# A minibinder for tRNA(adenine(34)) deaminase

The target is tRNA(adenine(34)) deaminase from Pseudomonadota, an enzyme that converts adenosine to inosine at the tRNA wobble position. The site covers its N-terminal helix and the neighboring strands and loops.

Target sequence: MKELLIHSWLMLNSNSKLIMERVIELSEINLKNGKIPIAAVIVDKKNYEIISESQNEDSPIGHAELLAITKALKKLNTNRLDSTHLFVTIEPCPMCAYAISKCHINRLYFGSEDEKGGGVINGPRIFESHNLKKIDYVSHCYHEKTTQLMQSFFQLKRNQQL

The binder has 94 residues, with an N-terminal loop followed by three helices.

Starting sequence: NNASLDYLPREGGNPNADRAYAALGRLYKEFAAKFDEVVAAGQSMRDWFEYMLEHVEKLYAEVAALEDPDDEEIQEALEDLENALENLREELRQ

The two are predicted to dock like this:
């Protein structure tokens, strides 16, 4: 636990901090609209220019990561994203982790763990599969804030049901 | 989760870059343990930051001395280590 917080603290630079802040900003927009506060941003790994952005949609496969990957592949007219980093609010699910690996994304940055639905450090740990590209990742980026966003969403939904 | 810090080789990657990231993963574990020692001893957090700075500087020097200094993966590793050093030095100036 402490080692993961140290890892994110040491690995984030001025550019990657700005991108994580953008992810949080997009996540906050979803929260204000009563949607799950998850967003994904894909950048060029050398200059951190934004290639694509997406927010989670209300569908079983409308995950922010998958939407952002689909946009980035189309924008770059390519079938590999090894020139990119992906930033996302919460731990990718197994579906999105598989997509990240298939696209050869250079590095994944994510905020809070998802103990129940995650596929990177929890669940099936997709990047540890022998048949997949092993993706470098930094977890717990802005962990306190990303956790607060998710907690706020579930509180909002509880209040709406009352 | 120690498995998330045990760097796994990239497909077709530079073995020296893989070793650098594996060494860095071990340092994060050592830094977490050192934090507990500093707190238990009642030492200041400055002692912890200085400990980390010393070890990251050493790793940076080792990576910078590798035979493949122009390799993209080695340069990425050096950039990550330079960033870590910048973060630590900023804390120590406060």
């Amino acid at each position: 636990m402490k080692e993961l917080l140290i890892h994110s603290w040491l690995m984030l630079n001025s550019n990657s901090k700005l991108i994580m802040e953008r992810v949080i900003e997009l996540s906050e927009i979803n929260l204000k609209n009563g949607k799950i506060p998850i967003a994904a941003v894909i950048v060029d790994k050398k200059n951190y220019e934004i290639i694509s952005e997406s927010q989670n949609e209300d569908s079983p496969i409308g995950h922010a990561e998958l939407l952002a990957i689909t946009k980035a592949l189309k924008k770059l007219n390519t079938n590999r994203l090894d020139s990119t980093h992906l930033f996302v609010t919460i731990e990718p699910c197994p579906m999105c982790a598989y997509a990240i690996s298939k696209c050869h994304i250079n590095r994944l940055y994510f905020g809070s763990e998802d103990e129940k639905g995650g596929g990177v450090i929890n669940g099936p740990r997709i990047f540890e599969s022998h048949n997949l590209k092993k993706i470098d990742y930094v977890s717990h980026c802005y962990h306190e804030k990303t956790t607060q966003l998710m907690q706020s969403f579930f509180q909002l939904k509880r209040n709406q049901q009352l | 989760n120690n498995a998330s810090l045990d760097y796994l080789p990239r497909e077709g990657g530079n073995p020296n870059a893989d070793r650098a990231y594996a060494a860095l993963g071990r340092l994060y574990k050592e830094f977490a343990a050192k934090f507990d020692e500093v707190v238990a001893a009642g030492q200041s957090m400055r002692d912890w930051f200085e400990y980390m700075l010393e070890h990251v500087e050493k790793l940076y020097a080792e990576v910078a001395a590798l035979e493949d200094p122009d390799d993209e993966e080695i340069q990425e590793a050096l950039e990550d280590l330079e960033n870590a050093l910048e973060n630590l030095r900023e804390e120590l100036r406060q």

All structures and effects on binding described here are computed rather than measured, so they may be mistaken. Each trial is compared with the working design, meaning the best variant up to that point. Changes always refer to binder residues.

## Helix 3 and the N-terminal loop

Problem 1. In helix 3, binder E72 forms salt bridges with target K45 and K46. What effect does E72K have on the predicted affinity of the binder for the target?

Solution. No discernible effect is predicted. K72 has no lasting contact with the target, so the salt bridges seem to contribute little, perhaps because water competes well for exposed charges. The working design keeps E72.

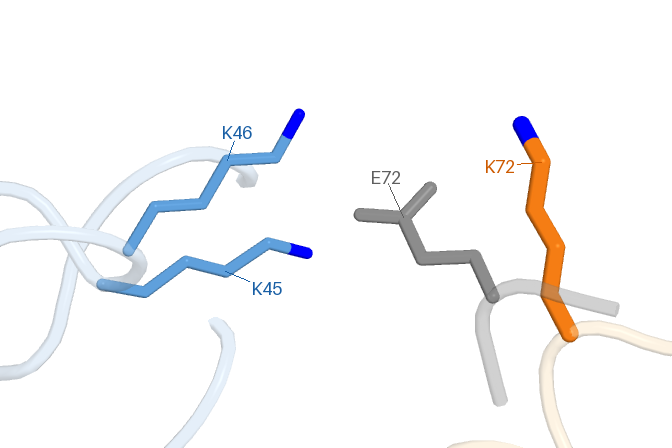
E72K is shown with the old side chain in gray, the new one in orange, and target K45 and K46 in blue. Dashes in these pictures mark polar contacts in a single prediction; a bond that most other predictions lack is treated as absent in the text.

Problem 2. Binder Y7, in the N-terminal loop, rests against target D136. Does Y7R render the binder less effective at binding in the model?

Solution. No, it is predicted to be more effective. R7 finds no stable partner, and binder L5 leaves target H7. Binder R10 loses its salt bridge with target D136 but also moves away from the like charge of target R107. Relief of that repulsion may help, though the contacts offer no clear explanation. Y7R is carried forward.

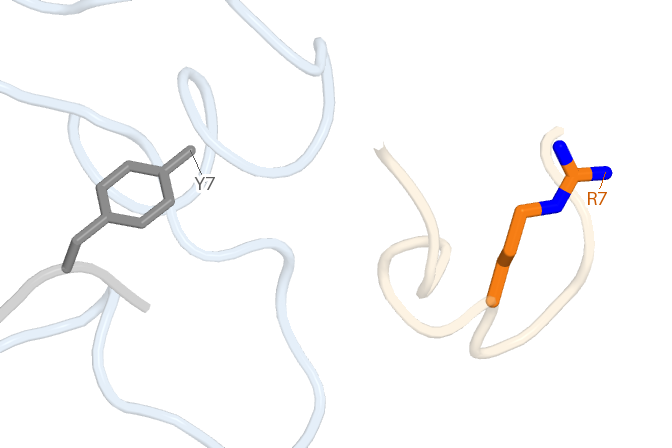
Y7R is shown with the old binder laid onto the new pose and no target residue near enough to draw.

Problem 3. In helix 3, binder N83 hydrogen-bonds to the backbone of target L10 and L12 and touches target N13, while binder E91 lies against target W9. What is your best estimate: does N83V/E91A strengthen, weaken or preserve binding?

Solution. It strengthens binding, by this prediction. V83 packs against target M11 and N13, and A91 still meets target W9. Binder W48 and M52 also reach that tryptophan, and binder Y28 reaches target I6, although binder Y21 loses its hydrogen bond to target R107.

Nonpolar side chains plausibly suit this largely hydrophobic patch because they cost less to remove from water than an amide or a carboxylate. Neither change is tested alone, so the credit belongs to the pair. Both enter the working design.

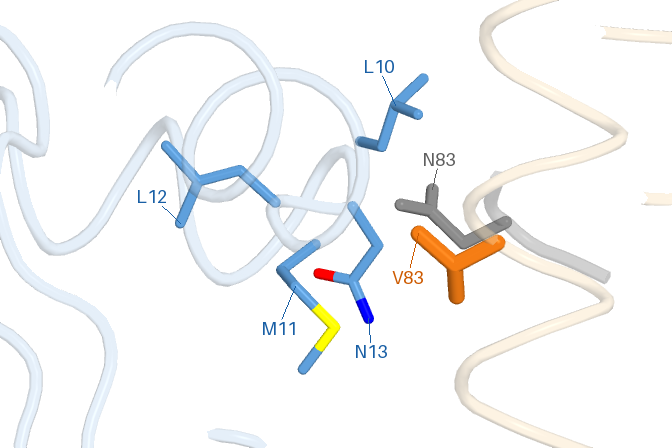
N83V is shown beside target L10, M11, L12 and N13.

Problem 4. Binder D80, also in helix 3, touches target M11 and forms a salt bridge with target R107. How does D80W affect predicted affinity?

Solution. Predicted affinity decreases sharply. W80 lies against target M11, R107 and V138, but the salt bridge is gone. Among other rearrangements, binder R10 regains its bridge to target D136, while binder F35 and W48 lose target K2 and W9, respectively. A bulky ring probably makes a poor substitute for the arginine's charge partner and disturbs packing farther away. D80 stays.

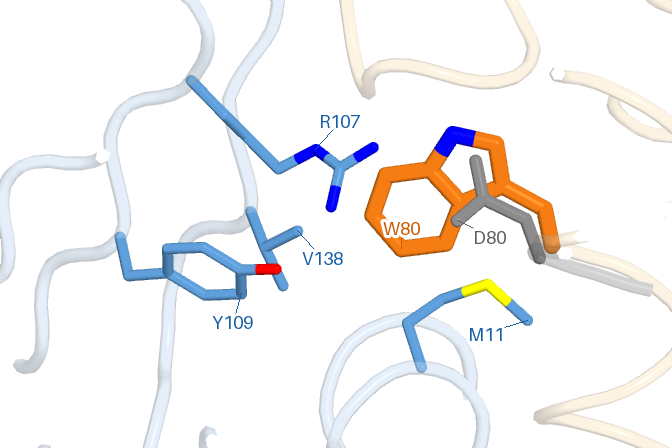
D80W is shown with target M11, R107, Y109 and V138.

## Helices 1 and 2 and the flanking contacts

Problem 5. In helix 2, binder M52 packs against target W9. Is M52V expected to make the binder less effective at binding?

Solution. Yes, it is predicted to be less effective. V52 no longer reaches target W9 and only grazes target L10. The short, branched valine probably cannot fill the space that flexible methionine occupies, and it is less favorable in a helix. The working design retains M52.

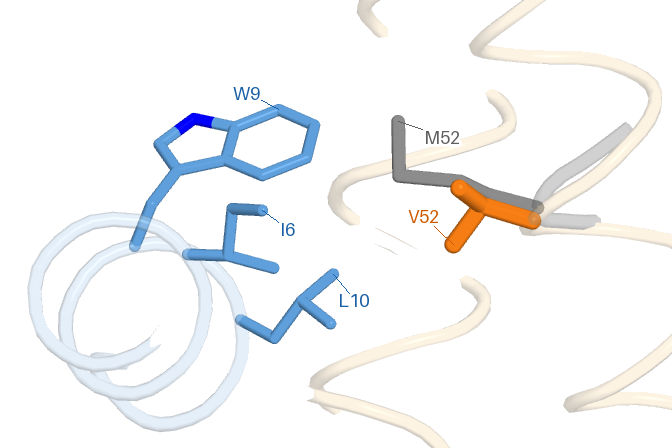
M52V is shown near target I6, W9 and L10.

Problem 6. Binder L5, in the loop, contacts target E3 and L4. Binder E76, in helix 3, hydrogen-bonds to target N106 and forms a salt bridge with target R107. Would you predict that L5E/E76L strengthens, weakens or preserves binding?

Solution. It weakens binding greatly, by this computed estimate. Neither new residue holds a contact with the target, the binder shifts position, and binder L8 leaves target E128 and K134. Glutamate at position 5 may be repelled by target E3, while leucine at position 76 cannot make the former polar bonds. This trial cannot separate those effects, and neither change is kept.

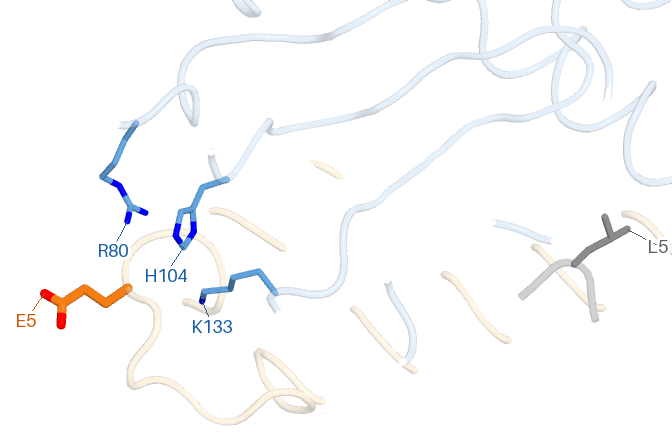
L5E is shown with target R80, H104 and K133, with the old binder laid onto the new pose.

Problem 7. In helix 1, binder Y28 sits against I6, H7 and L10 of the target's N-terminal helix. What is the effect of Y28I on modelled affinity?

Solution. Modelled affinity increases. I28 keeps those partners and adds target E3. Binder S4, K29 and N87 gain packing against target Y137, E3 and W9, respectively, although binder W48 and M52 lose touch with target W9. A more compact hydrophobic side chain may let the helices settle together better. Y28I joins the working design.

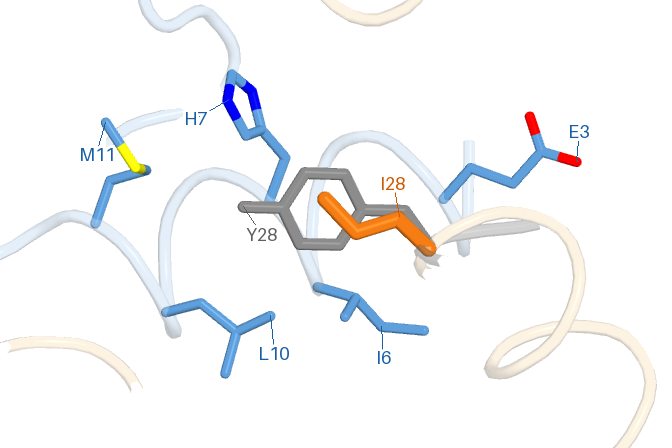
Y28I is shown with target E3, I6, H7, L10 and M11.

## The face of helix 3 and the binder's N-terminus

Problem 8. Binder L88, in helix 3, nestles against target W9 and L10. Does L88F make the binder less effective at binding in the model?

Solution. Yes, it is predicted to be far less effective. F88 touches the same residues, but binder S4, L8 and W48 lose target Y137, E128 and I6, respectively, and binder R10 approaches the like charge of target R107. The larger, rigid ring probably strains a fit that suits leucine. L88 is retained.

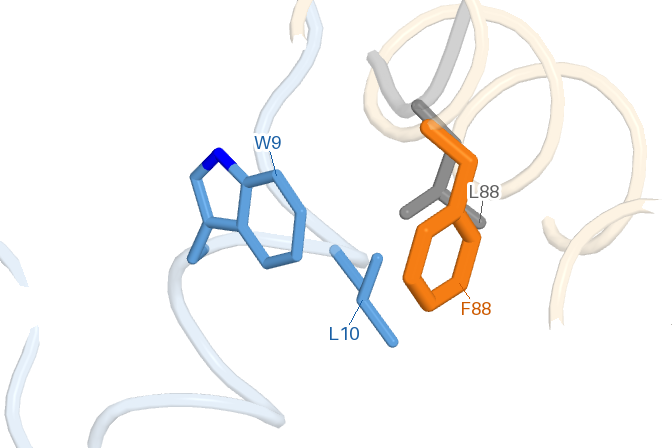
L88F is shown against target W9 and L10.

Problem 9. At the tip of the loop, binder N1 hydrogen-bonds to the backbone of target I121. Do you expect N1F to strengthen, weaken or preserve binding?

Solution. It preserves binding, by this prediction. F1 leans on target R125, while binder L8 loses target E128 and K134. The gain may offset the losses, or a mobile chain end may simply matter little. The working design keeps N1.

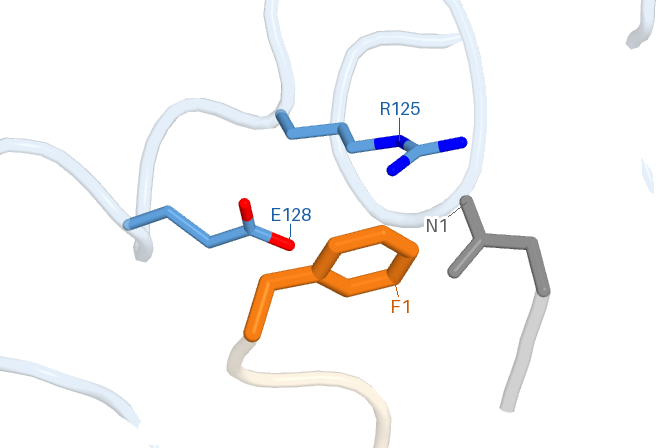
N1F is shown with target R125 and E128, with the old binder overlaid on the new pose.

Problem 10. Binder A84, in helix 3, packs against target L10 and shares a backbone-to-backbone hydrogen bond with it. How would you evaluate the effect of A84W on predicted affinity?

Solution. There is no discernible effect on predicted affinity. W84 contacts target L10 and M11, but the backbone hydrogen bond disappears, and binder I28 and F31 lose target L10 and I6, respectively. The broad ring may roughly repay what it displaces. A84 stays.

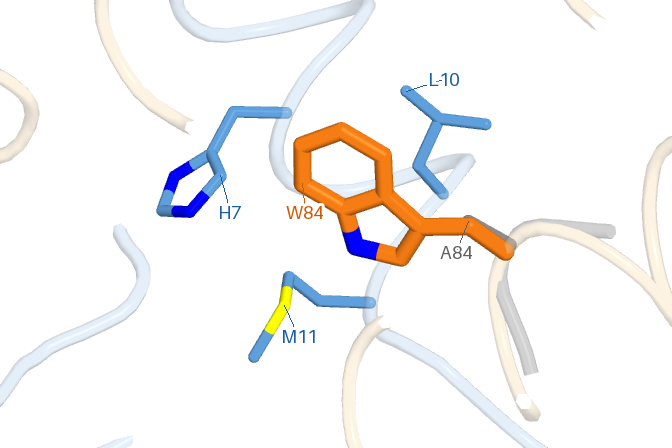
A84W is shown with target H7, L10 and M11.

Problem 11. Binder A84 thus still has its packing and backbone bond with target L10. Is A84I predicted to render the binder less effective at binding?

Solution. Yes, less effective in the model. Like tryptophan, I84 touches target L10 and M11 and lacks the backbone bond. Binder N87 also stops packing against target W9, and binder R10 nears target R107. Size alone cannot explain the result, since tryptophan is tolerated. Isoleucine branches right beside the backbone, which may be awkward where the chains approach so closely. The change is dropped.

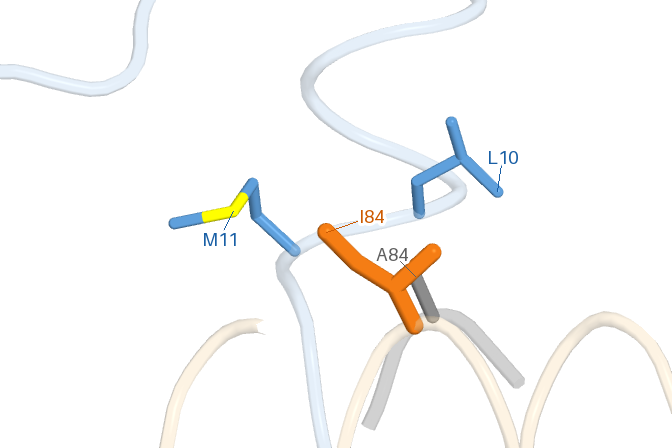
A84I is shown beside target L10 and M11.

Problem 12. Binder E76 has a hydrogen bond to target N106 and a salt bridge with target R107. By your best estimate, does E76A strengthen, weaken or preserve binding?

Solution. Binding is predicted to be preserved. A76 makes no persistent target contact, so these polar bonds appear dispensable. Their loss alone is therefore unlikely to explain L5E/E76L, although that trial uses a different replacement and an earlier working design. E76 remains.

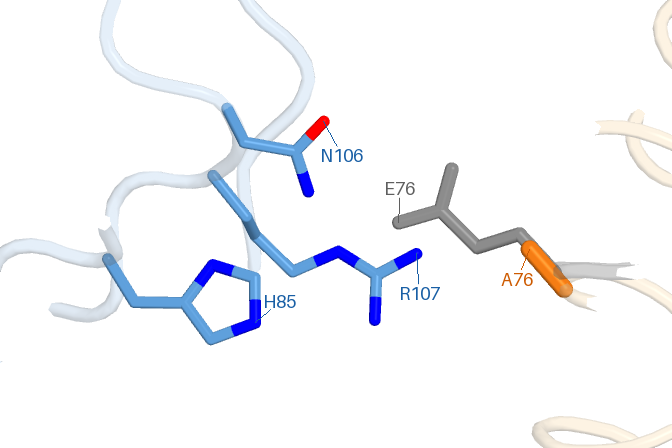
E76A is shown with target H85, N106 and R107.

## The loop and the periphery

Problem 13. In the loop, binder N2 hydrogen-bonds to target E3. What does N2D do to computed affinity?

Solution. Computed affinity stays about the same. D2 instead touches target L4 and hydrogen-bonds to target Y137, while binder L8 loses target E128 and K134. The loop seems able to exchange partners at little cost. N2D is not adopted.

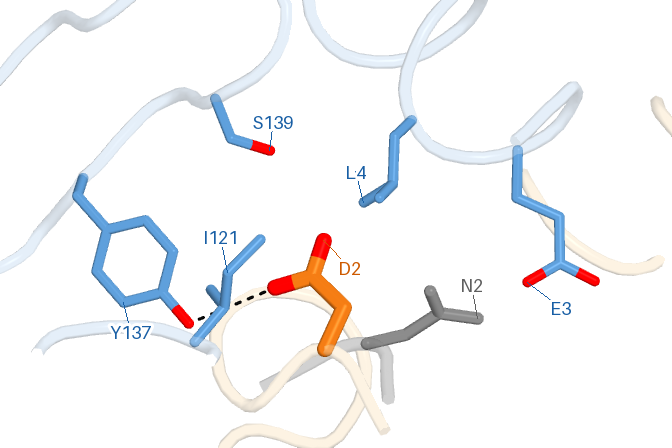
N2D is shown among target E3, L4, I121, Y137 and S139.

Problem 14. Binder K58, in helix 2, has no regular partner on the target. Would you expect K58R to make the binder less effective at binding?

Solution. No, it is predicted to be equally effective. R58 also stays clear of the target, and exchanging one positive residue for another away from the interface presumably matters little. In the loop, binder A3 gains target Y137 and binder L8 loses target E128. The working design keeps K58.

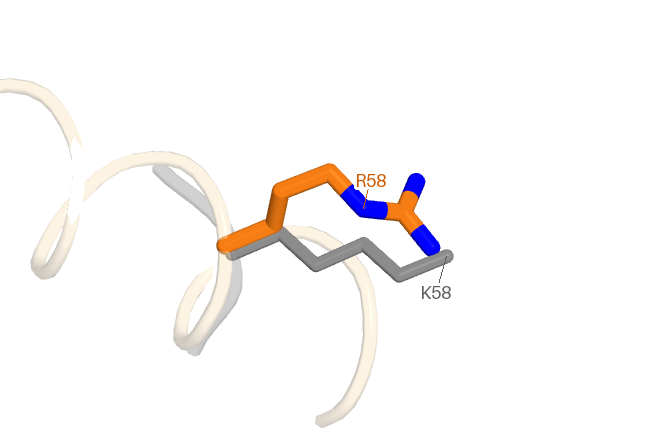
K58R is shown with no target residue close enough to draw.

Problem 15. Binder R7, in the loop, now just brushes target D136. Is R7Y expected to strengthen, weaken or preserve binding?

Solution. It preserves binding, by this computed estimate. Y7 likewise only skims target D136. Binder R10 gains a hydrogen bond to target N106 but approaches the like charge of target R107, and these effects may cancel. Arginine's earlier advantage may depend on the rest of the binder, which has since changed at positions 28, 83 and 91. R7 stays.

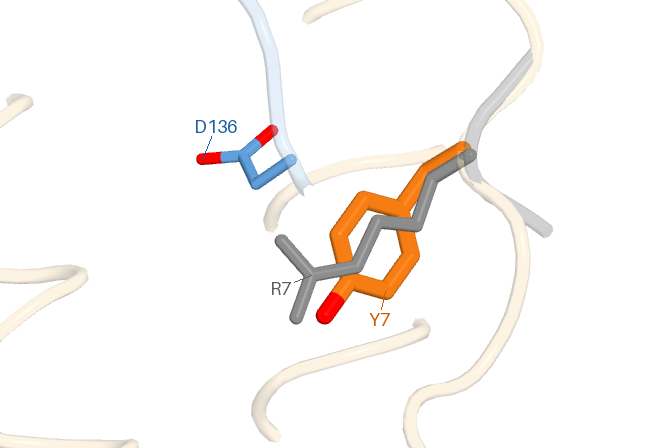
R7Y is shown near target D136.

Problem 16. Binder L8, next along the loop, rests on target E128 and K134. What effect does L8V have on predicted affinity?

Solution. No discernible effect is predicted. The shorter V8 keeps only target K134, and binder N2 gains contact with target L4. The contact with target E128 also vanishes in several other neutral trials, suggesting that it contributes little. L8 is retained.

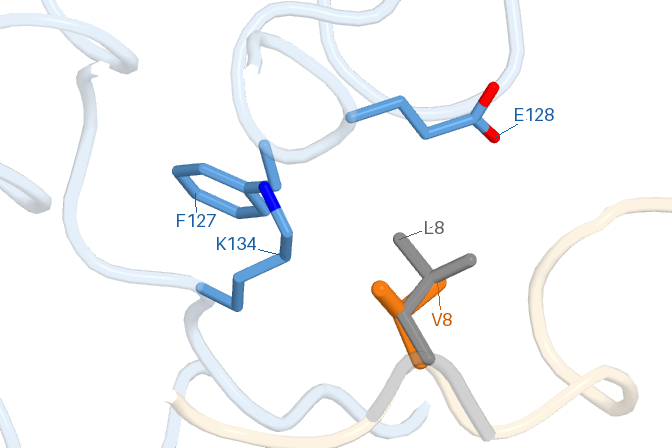
L8V is shown with target F127, E128 and K134.

## The whole interface

The best design overall carries Y7R/Y28I/N83V/E91A and is predicted to bind far better than the starting design, with a confidently modelled interface.

Final sequence: NNASLDRLPREGGNPNADRAYAALGRLIKEFAAKFDEVVAAGQSMRDWFEYMLEHVEKLYAEVAALEDPDDEEIQEALEDLEVALENLREALRQ

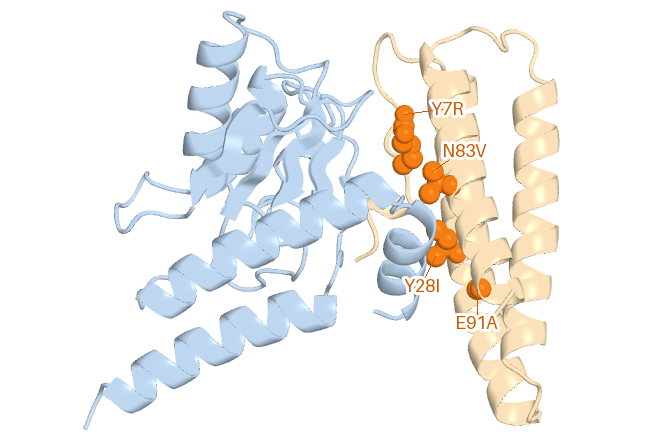
The final complex is shown with the target in pale blue, the binder in pale orange, and side chains that differ from the start as orange spheres.

The predictions favor a closely fitted hydrophobic surface against target I6, W9, L10 and M11. On the binder, that means isoleucine over tyrosine at 28, methionine over valine at 52, leucine over phenylalanine at 88, and the pair V83 and A91. Alanine at 84 allows a backbone hydrogen bond, though tryptophan is tolerated. Binder F31, W48, F49 and the backbone-binding N87 complete this face in the model but are not tested individually.

Around that patch, the predictions favor keeping binder D80 as a small acidic partner for target R107, whereas the salt bridges from binder E72 and E76 each appear optional. Binder positions 1, 2, 8 and 58 tolerate the changes tried, and the benefit of arginine at 7 seems to depend on context. The changes to avoid, by these predictions, are bulky aromatic rings at 80 and 88, the L5E/E76L combination, and side chains that branch next to the backbone at 52 and 84.